Nanobody design against head completion nuclease

The target is head completion nuclease, or possibly one domain of it: MAMYLQGKYVPVNPKKYKGDVNKIVFRSSLELVAFKFCDMNPAIVYWSSEETVIPYISPVDGRAHRYFMDLKVWTRRQDSEELQITLIEIKPKDQIKEPRKTKTMKESTFNNSMRTWLVNQAKWTATKEHCAKVGWKFIIWTEEHLVPGEDPEVKKQFALRSKKKREVEMEDRRRAQRINALKEQMKKETSNKQTTKPEDDGLLLP

The starting nanobody, numbered sequentially along its chain: DVQLVESGGGLVQPGGSLRLSCAASESILDLPPVAWYRQGPGEQRELVAVINLAGSASYADSVKGRFTISRDNAKNMVYLLMSNLRPEDTAVYYCNRGSGEPWGQGTQVTVSS

Backbone model:
């Protein structure tokens, strides 16, 4: 296991934290950003990290395992004085999608990614079921929620603009090809007053 | 599950200001980005502004410097403050969670002298 950036998180607002404020550990930069959000945002009444345990059956070994939830948050409801509890998994978006094997990807890398994805699906299914029983919510936060420049709508609009730009470029190329084919046909007609062969798509105009 | 309802549109003169509101029916912590779109008469719907949970915002070039998107997570609200409005800003404005459909009814903004 790679030892990534981790450290002690010291809350600015320790009374918001449910648990031992001296033992809050972030295990990635994405977690650090999420903890800062929970600590500072007034929408979050209370929060805790790694306090809720969800049992699940691992699809890898068929045995019961324990899943420690990244975050538990308490927020106000619009229609009640009771607080809404939400369990939150912090996960990079790439780890949510089902892996696909590429030609350059090693088989072992793909198999490890698939195992991780299957385990995550089992964890999240068990979590959703638990939340439904107790009236809690379950959500997943990614870099799209937390990190500047990772907005999915911005990325979607860039992809749509790129597709439209490519379509325009392809149509321009097709038009140029038709024009060139017409010019070549006109040369043949000038040098040969006999019939010309039936031609390709030169009869179709844009 | 979460419904978004637009409000705050109206008739304004060129150069005027208007603030649109997008109310969520429940907590917007589950809403990754929220976006404002607009659709003018006979036009395709276009993205105007996007804001993520952490408050990072992006804008279409046509509105940059004039419009400000913001969110209040405690009140489950997203706002679009429109300043220095122009006739070409006339459109029905929609807020959406980034999934596309379904769209709400929108709120009409008309900029006319």
């Amino acid at each position: 296991m790679a030892m990534y950036l981790q450290g002690k998180y010291v809350p600015v607002n320790p009374k918001k934290y449910k648990g031992d404020v001296n033992k809050i550990v972030f295990r990635s930069s994405l977690e650090l950003v999420a903890f800062k959000f929970c600590d500072m945002n007034p929408a979050i009444v209370y929060w805790s990290s790694e306090e809720t345990v969800i049992p699940y059956i691992s699809p890898v070994d068929g045995r019961a395992h324990r899943y420690f939830m990244d975050l538990k948050v308490w927020t106000r409801r619009q229609d009640s004085e009771e607080l809404q509890i939400t369990l939150i998994e912090i996960k990079p978006k790439d780890q949510i999608k089902e892996p696909r094997k590429t030609k350059t990807m090693k088989e072992s890398t793909f198999n490890n990614s698939m195992r991780t994805w299957l385990v995550n699906q089992a964890k999240w299914t068990a979590t959703k079921e638990h939340c439904a029983k107790v009236g809690w919510k379950f959500i997943i936060w990614t870099e799209e929620h937390l990190v500047p420049g990772e907005d999915p709508e911005v990325k979607k609009q860039f992809a749509l603009r790129s597709k439209k730009k490519r379509e325009v470029e392809m149509e321009d190329r097709r038009r140029a090809q038709r024009i060139n084919a017409l010019k070549e046909q006109m040369k043949k007609e000038t040098s040969n007053k006999q019939t010309t062969k039936p031609e390709d798509d030169g009869l179709l105009l844009p | 599950d979460v419904q978004l309802v637009e409000s705050g549109g109206g008739l304004v003169q060129p150069g005027g200001s208007l603030r649109l509101s997008c109310a969520a029916s429940e907590s917007i912590l589950d809403l990754p980005p929220v976006a404002w779109y607009r659709q003018g008469p006979g036009e395709q719907r276009e993205l105007v502004a996007v804001i993520n949970l952490a408050g990072s915002a992006s804008y279409a070039d046509s509105v940059k410097g004039r419009f400000t998107i913001s969110r209040d997570n405690a009140k489950n609200m997203v706002y679009l403050l429109m300043s220095n409005l122009r006739p070409e800003d006339t459109a029905v404005y929609y807020c959406n969670r980034g999934s596309g459909e379904p769209w709400g009814q929108g709120t009409q903004v008309t900029v006319s002298s």

All structures and effects described here come from computation and were not measured in an experiment.

Round 1 makes two CDR2 replacements, N52F and S56R. Binder N52 hydrogen-bonds to the backbone of target E144 and V147 and rests against target H145, while binder S56 touches target P148. Predicted affinity falls sharply, and the variant cannot be placed reliably on the target. Phenylalanine cannot make the side-chain hydrogen bonds of asparagine, and both new residues are much larger, so either could be responsible. The starting design remains the current lead.

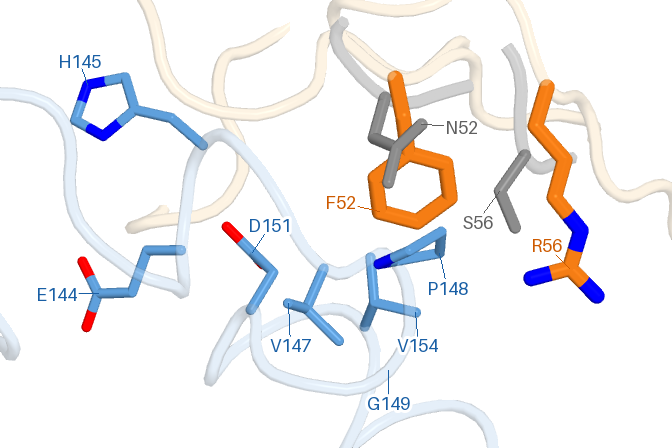
N52F and S56R near target E144, H145, V147 and P148, with old side chains in gray, new ones in orange and target residues in blue. Here and below, any dashes link polar atoms that lie close in one sampled model; the text follows the consensus of the predictions, so the two can differ.

Round 2 tries L29W and L31H in CDR1. Binder L29 lies against target F37 and I44, with a backbone hydrogen bond to target W141, and binder L31 only grazes target H145. The pair is predicted to be strongly deleterious and is dropped. No dependable binding geometry emerges. Tryptophan may be too large for the hydrophobic spot that leucine fills, although the histidine could contribute too.

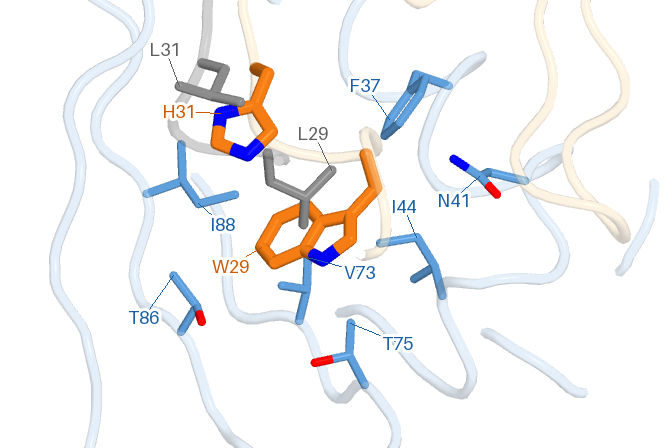
L29W and L31H with target F37, N41, I44, V73 and T75.

Round 3 combines E26W in CDR1 with L53V in CDR2. Binder E26 forms a salt bridge with target K137. Binder L53 sits against target F37, W141 and H145 and shares a backbone hydrogen bond with that histidine. The variant underperforms the current lead in silico by a wide margin, and its position is uncertain. Tryptophan removes the charge that pairs with the lysine, and the shorter valine may not reach the aromatic rings.

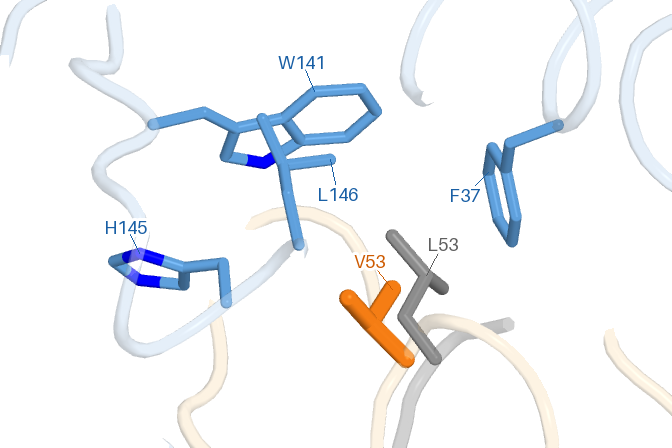
L53V beside target F37, W141, H145 and L146.

Round 4 tests L53F, at the same aromatic cluster, with G98K in CDR3, where the glycine has no lasting target contact. These replacements are predicted to weaken binding greatly, leaving no trustworthy model of the complex. Phenylalanine keeps the hydrophobic character of leucine, so shape may matter at position 53, but the added lysine is an alternative explanation.

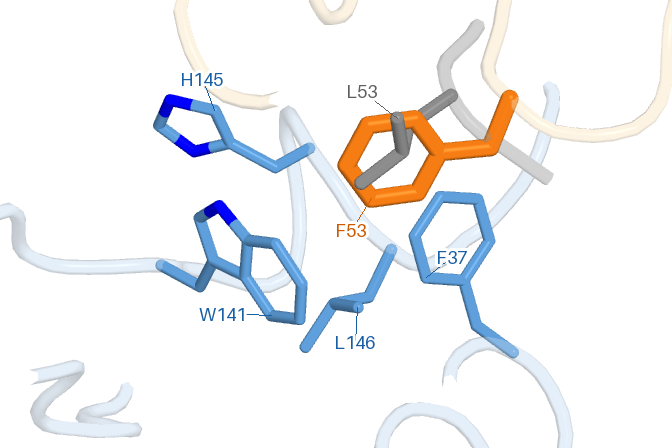
L53F with target F37, W141, H145 and L146.

Round 5 pairs E26Q with S56L, changing the binder residues that meet target K137 and P148, respectively. Again there is a large fall in predicted affinity, without a well-defined complex. Glutamine is close to glutamate in size but cannot form a salt bridge, and leucine adds bulk where serine approaches the target loop. The two effects cannot be separated.

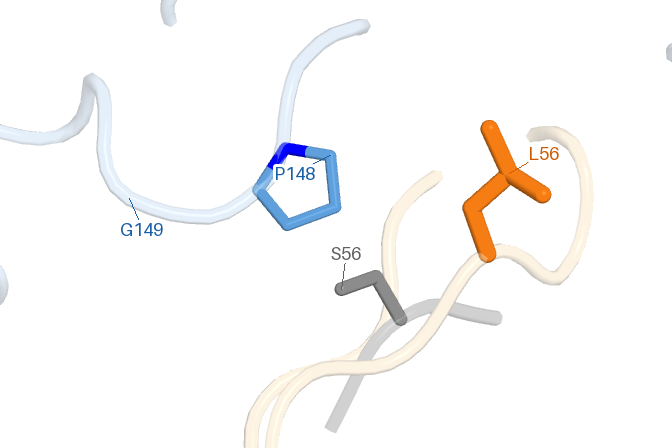
S56L next to target P148 and G149.

In round 6, L53H alters the contact with target F37, W141 and H145, and G100Y alters a CDR3 glycine that makes no consistent contact. The combination is predicted to be highly deleterious, and its placement is unresolved. A polar histidine may suit this hydrophobic cluster poorly. Smaller, larger and more polar residues at 53 have now all accompanied large losses, which suggests a preference for leucine, though each came with a second replacement.

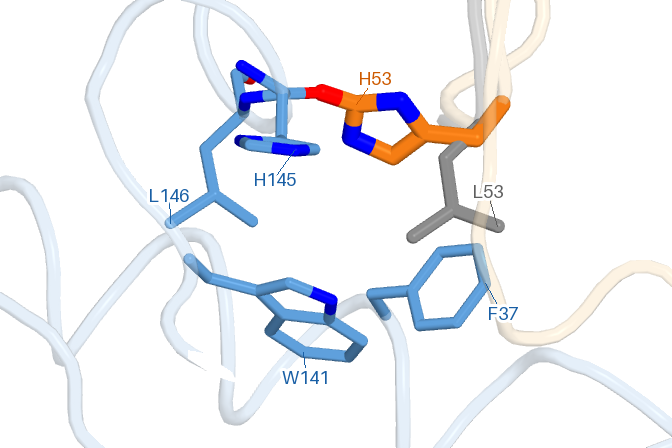
L53H among target F37, W141, H145 and L146.

Round 7 takes L31I together with S56R. The binder's leucine brushes target H145, and its serine contacts target P148. Predicted affinity falls, and the model offers no reliable new contacts. Since L31I is a conservative change at the edge of the interface, the long arginine is the likelier cause. That would fit both earlier variants with a large residue at 56, although isoleucine could also disturb CDR1.

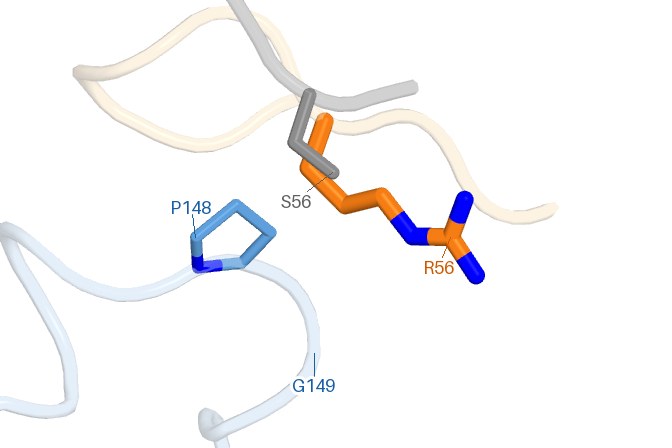
S56R beside target P148 and G149.

Round 8 introduces N52P and, in CDR3, S99D. Binder N52 bonds to the backbone of target E144 and V147, whereas S99 has no regular partner. This variant underperforms in silico and finds no settled orientation. Proline has no hydrogen-bond donor and restricts the backbone, so it could both remove those bonds and distort CDR2. The share due to the aspartate is unknown.

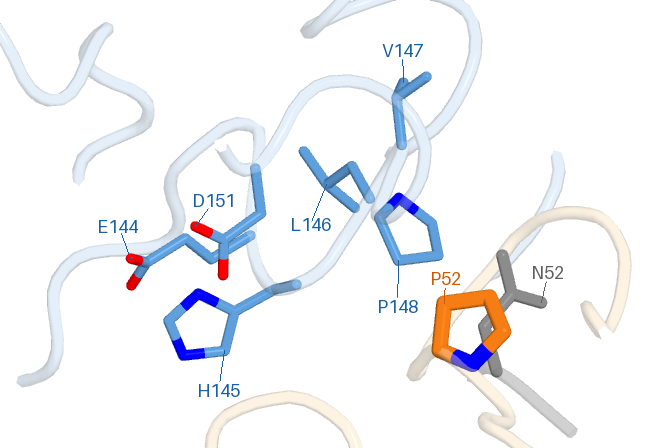
N52P with target E144, H145, L146, V147 and P148.

Round 9 makes L29F and A35L. Binder L29 contacts target F37, I44 and W141, and binder A35 makes no sustained contact. The replacements are predicted to weaken binding, and the arrangement of the complex is in doubt. As with tryptophan, an aromatic ring may fit poorly in place of L29. The larger residue at 35 might instead crowd the nanobody's own structure.

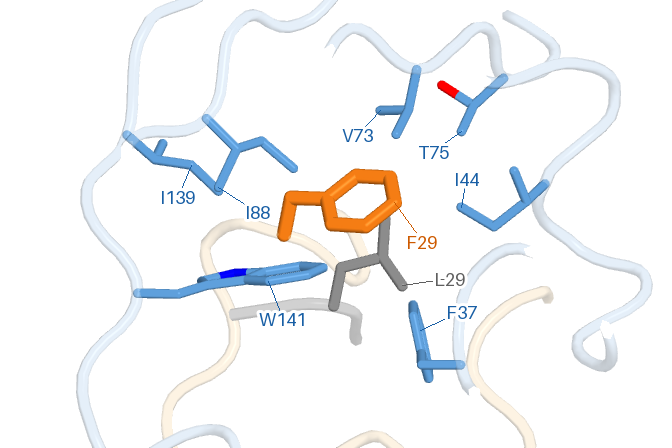
L29F near target F37, I44, I139 and W141.

Round 10 puts tyrosine at two positions, L31Y and G98Y. The old leucine lightly touches target H145, and the glycine has no steady partner. Together they are predicted to be neutral, so the current lead is kept. Binder Y31 still only skims target H145, while Y98 now leans on target Q157. Both positions appear to have room for a large residue, but the extra contact brings no evident net benefit.

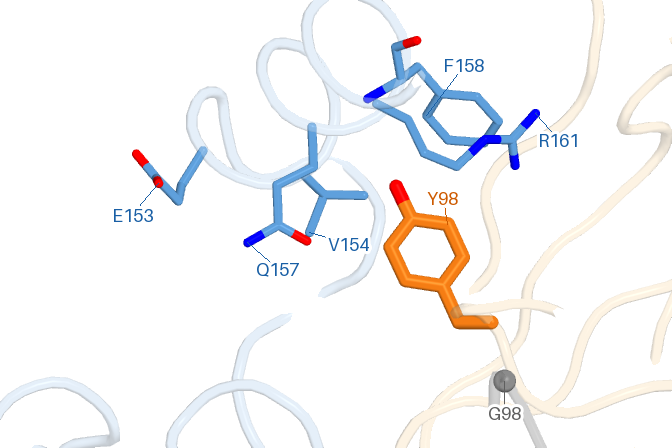
G98Y with target E153, V154, Q157, F158 and R161.

Round 11 tries P32A in CDR1 and N52S. Both original residues rest against target H145, and N52 also bonds to the backbone on either side of it. Predicted affinity falls, with no clear placement on the target. Serine is polar but may be too short to reproduce the bonds of asparagine, and alanine may loosen a loop that proline stiffens. All three variants lacking N52 have fared poorly, though none tests it alone.

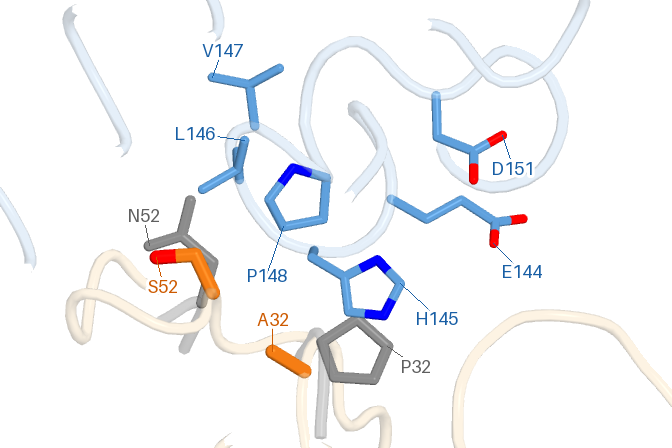
P32A and N52S near target E144, H145, V147 and D151.

Round 12 combines S27E and A35N in CDR1. Binder S27 has a marginal contact with target K137, and A35 has no stable one. The pair is predicted to be deleterious and gives no credible binding geometry. A glutamate near a lysine looks attractive, but binder E26 already pairs with that charge. The contacts do not explain the loss, though both variants that enlarge A35 have underperformed.

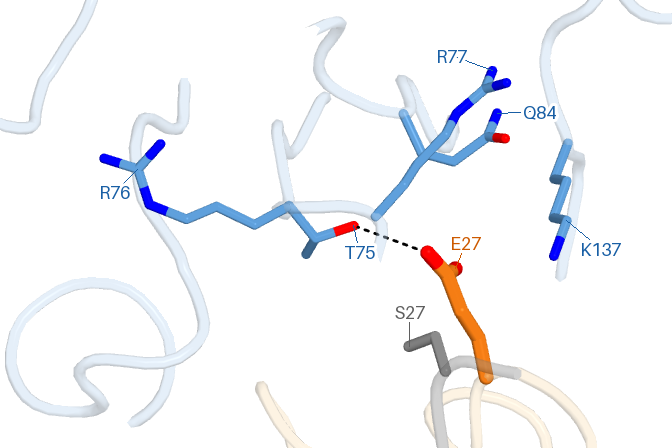
S27E near target T75, R76, R77 and K137.

Round 13 makes D30S in CDR1 and S99R in CDR3. Binder D30 lies against target I139, and S99 has no persistent contact. Predicted affinity rises, and this variant becomes the current lead. Binder S30 keeps the I139 contact and gains a backbone hydrogen bond to target H145. A small neutral residue plausibly sits better than a carboxylate beside isoleucine. Binder R99 ends up near target K93, a like charge, so its contacts offer no explanation for the gain. Neither replacement is isolated, and both are carried forward.

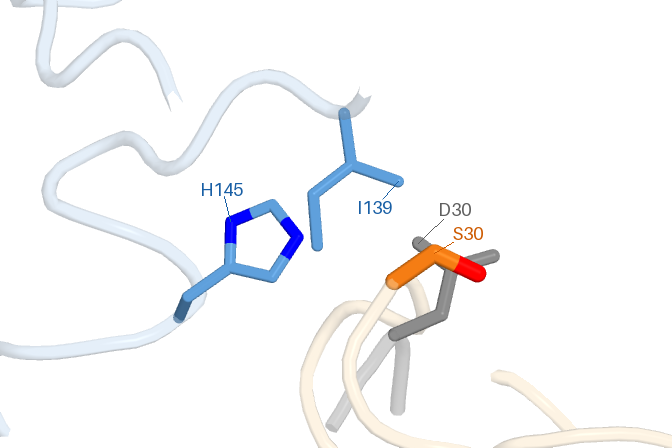
D30S with target I139 and H145.

Round 14 tests L29T with S30D, which restores the original aspartate. In the current lead, binder L29 touches target F37 and bonds through the backbone to W141, while S30 contacts target I139 and H145. The changes are predicted to weaken binding severely and are discarded. The complex is no longer modelled reliably. Threonine probably offers too little hydrophobic surface, and the reversal may undo the previous gain. With the tryptophan and phenylalanine variants, this suggests that position 29 favors a medium-sized aliphatic residue.

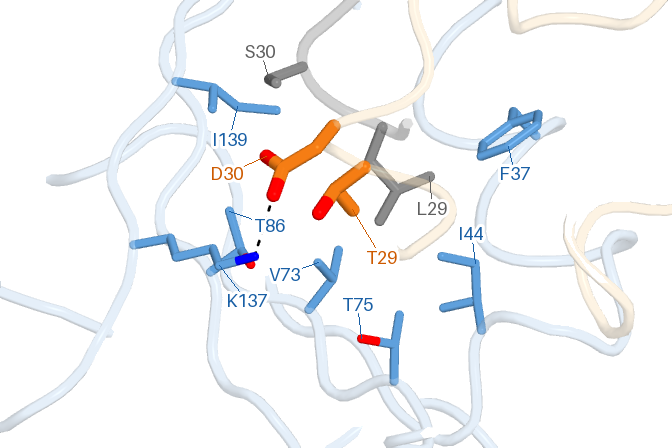
L29T and S30D near target F37, I44, K137 and I139.

Round 15 introduces P33R in CDR1 and S58N in CDR2. Binder P33 sits against target E144 and D151, and binder S58 against target F158. The variant outperforms the current lead in silico by a large margin and takes its place, with both replacements retained. Binder R33 forms salt bridges with both E144 and D151, while N58 makes only faint contacts with target G149, E150 and F158. Elsewhere, binder Y37 gains a hydrogen bond to target Q157, E46 meets target R161, and N52 regains its bond to the target E144 backbone. A positive charge between two carboxylates is the most plausible source of the gain, although N58 may help the nanobody settle.

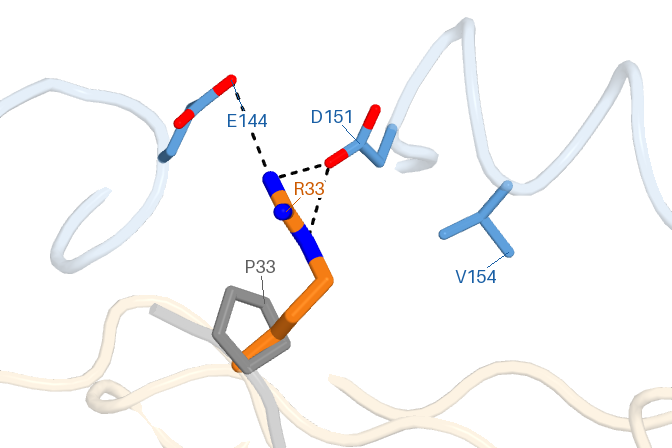
P33R with target E144, D151 and V154.

Round 16 pairs R33K with A54F in CDR2. Binder R33 bridges target E144 and D151, and binder A54 touches target L146 and shares a backbone hydrogen bond with target H145. Predicted affinity falls steeply, so neither is kept. Binder K33 holds only the D151 salt bridge. Binder F54 reaches target V33, F37 and L146, but the backbone bonds from positions 53 and 54 to H145 disappear, as do both N52 hydrogen bonds. New contacts from binder L47 to target V154 and binder K75 to target Q78 do not compensate. The ring probably displaces CDR2, and lysine may be less able than the broad guanidinium of arginine to span two acids.

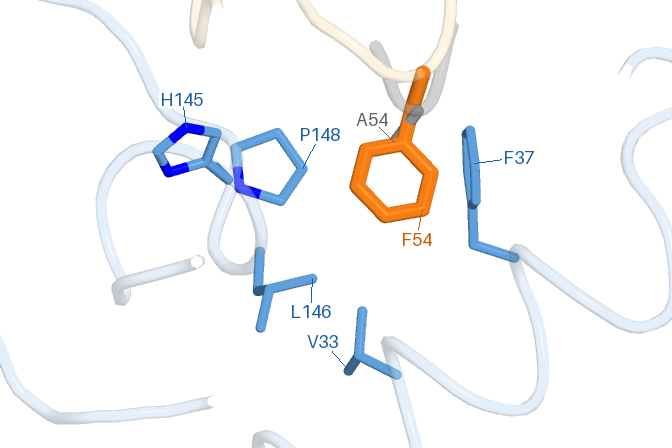
A54F beside target V33, F37, H145 and L146.

Round 17 tries A54D and Y59V in CDR2. Binder A54 contacts target H145 and L146, and binder Y59 just reaches target F158. The combination is predicted to be deleterious and is not adopted. Binder V59 keeps that light contact, but D54 shifts to target P148 and loses the H145 bond. Binder N52 trades its hydrogen bonds for contact with P148, R33 loses its E144 salt bridge, and the L47 and K75 contacts of the previous round reappear. Two very different residues at 54 thus accompany similar disruption, suggesting that this position needs a small side chain.

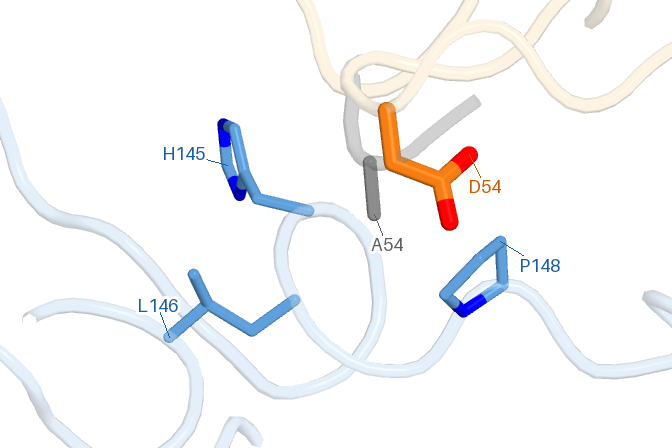
A54D with target H145, L146 and P148.

The best design overall is the round 15 variant, carrying D30S, P33R, S58N and S99R. It far outperforms the starting nanobody in silico, and its interface is modelled with confidence: DVQLVESGGGLVQPGGSLRLSCAASESILSLPRVAWYRQGPGEQRELVAVINLAGSANYADSVKGRFTISRDNAKNMVYLLMSNLRPEDTAVYYCNRGRGEPWGQGTQVTVSS

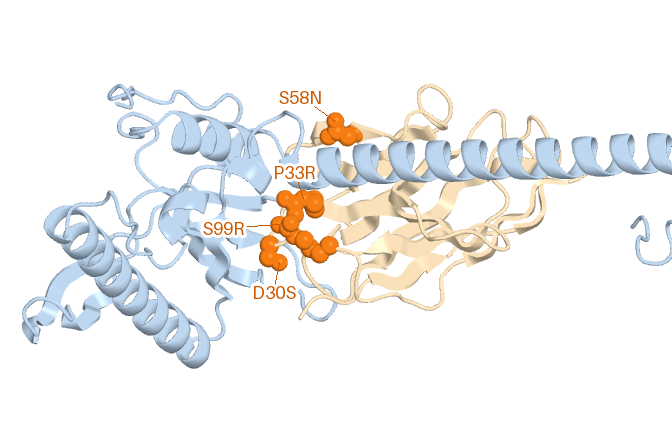
The final complex, with the target in pale blue, the binder in pale orange and side chains that differ from the start as orange spheres.

The predictions favor a binder that combines hydrophobic fit, backbone hydrogen bonds and matched charges, with the caveat that replacements were always tested in pairs. Leucines at binder positions 29 and 53 cover the target surface around F37 and W141. Asparagine at 52, alanine at 54 and serine at 56 let CDR2 lie close enough to bond with the target backbone from E144 to G149. A small neutral residue at 30 suits target I139 and H145, with P32 alongside.

Among the charged contacts, the models favor arginine at binder position 33 for target E144 and D151, and glutamate at 26 for target K137. The framework adds support, with binder E46 pairing with target R161, Y37 bonding to Q157, and L47 and A60 resting against F158. Positions 31 and 98 appear to tolerate tyrosine without a net gain. The predictions argue against aromatic or polar substitutes for the two leucines, shortening them, losing N52 or E26, and adding bulk at 54 or 56, where even new hydrophobic contacts may come at the cost of the backbone hydrogen bonds.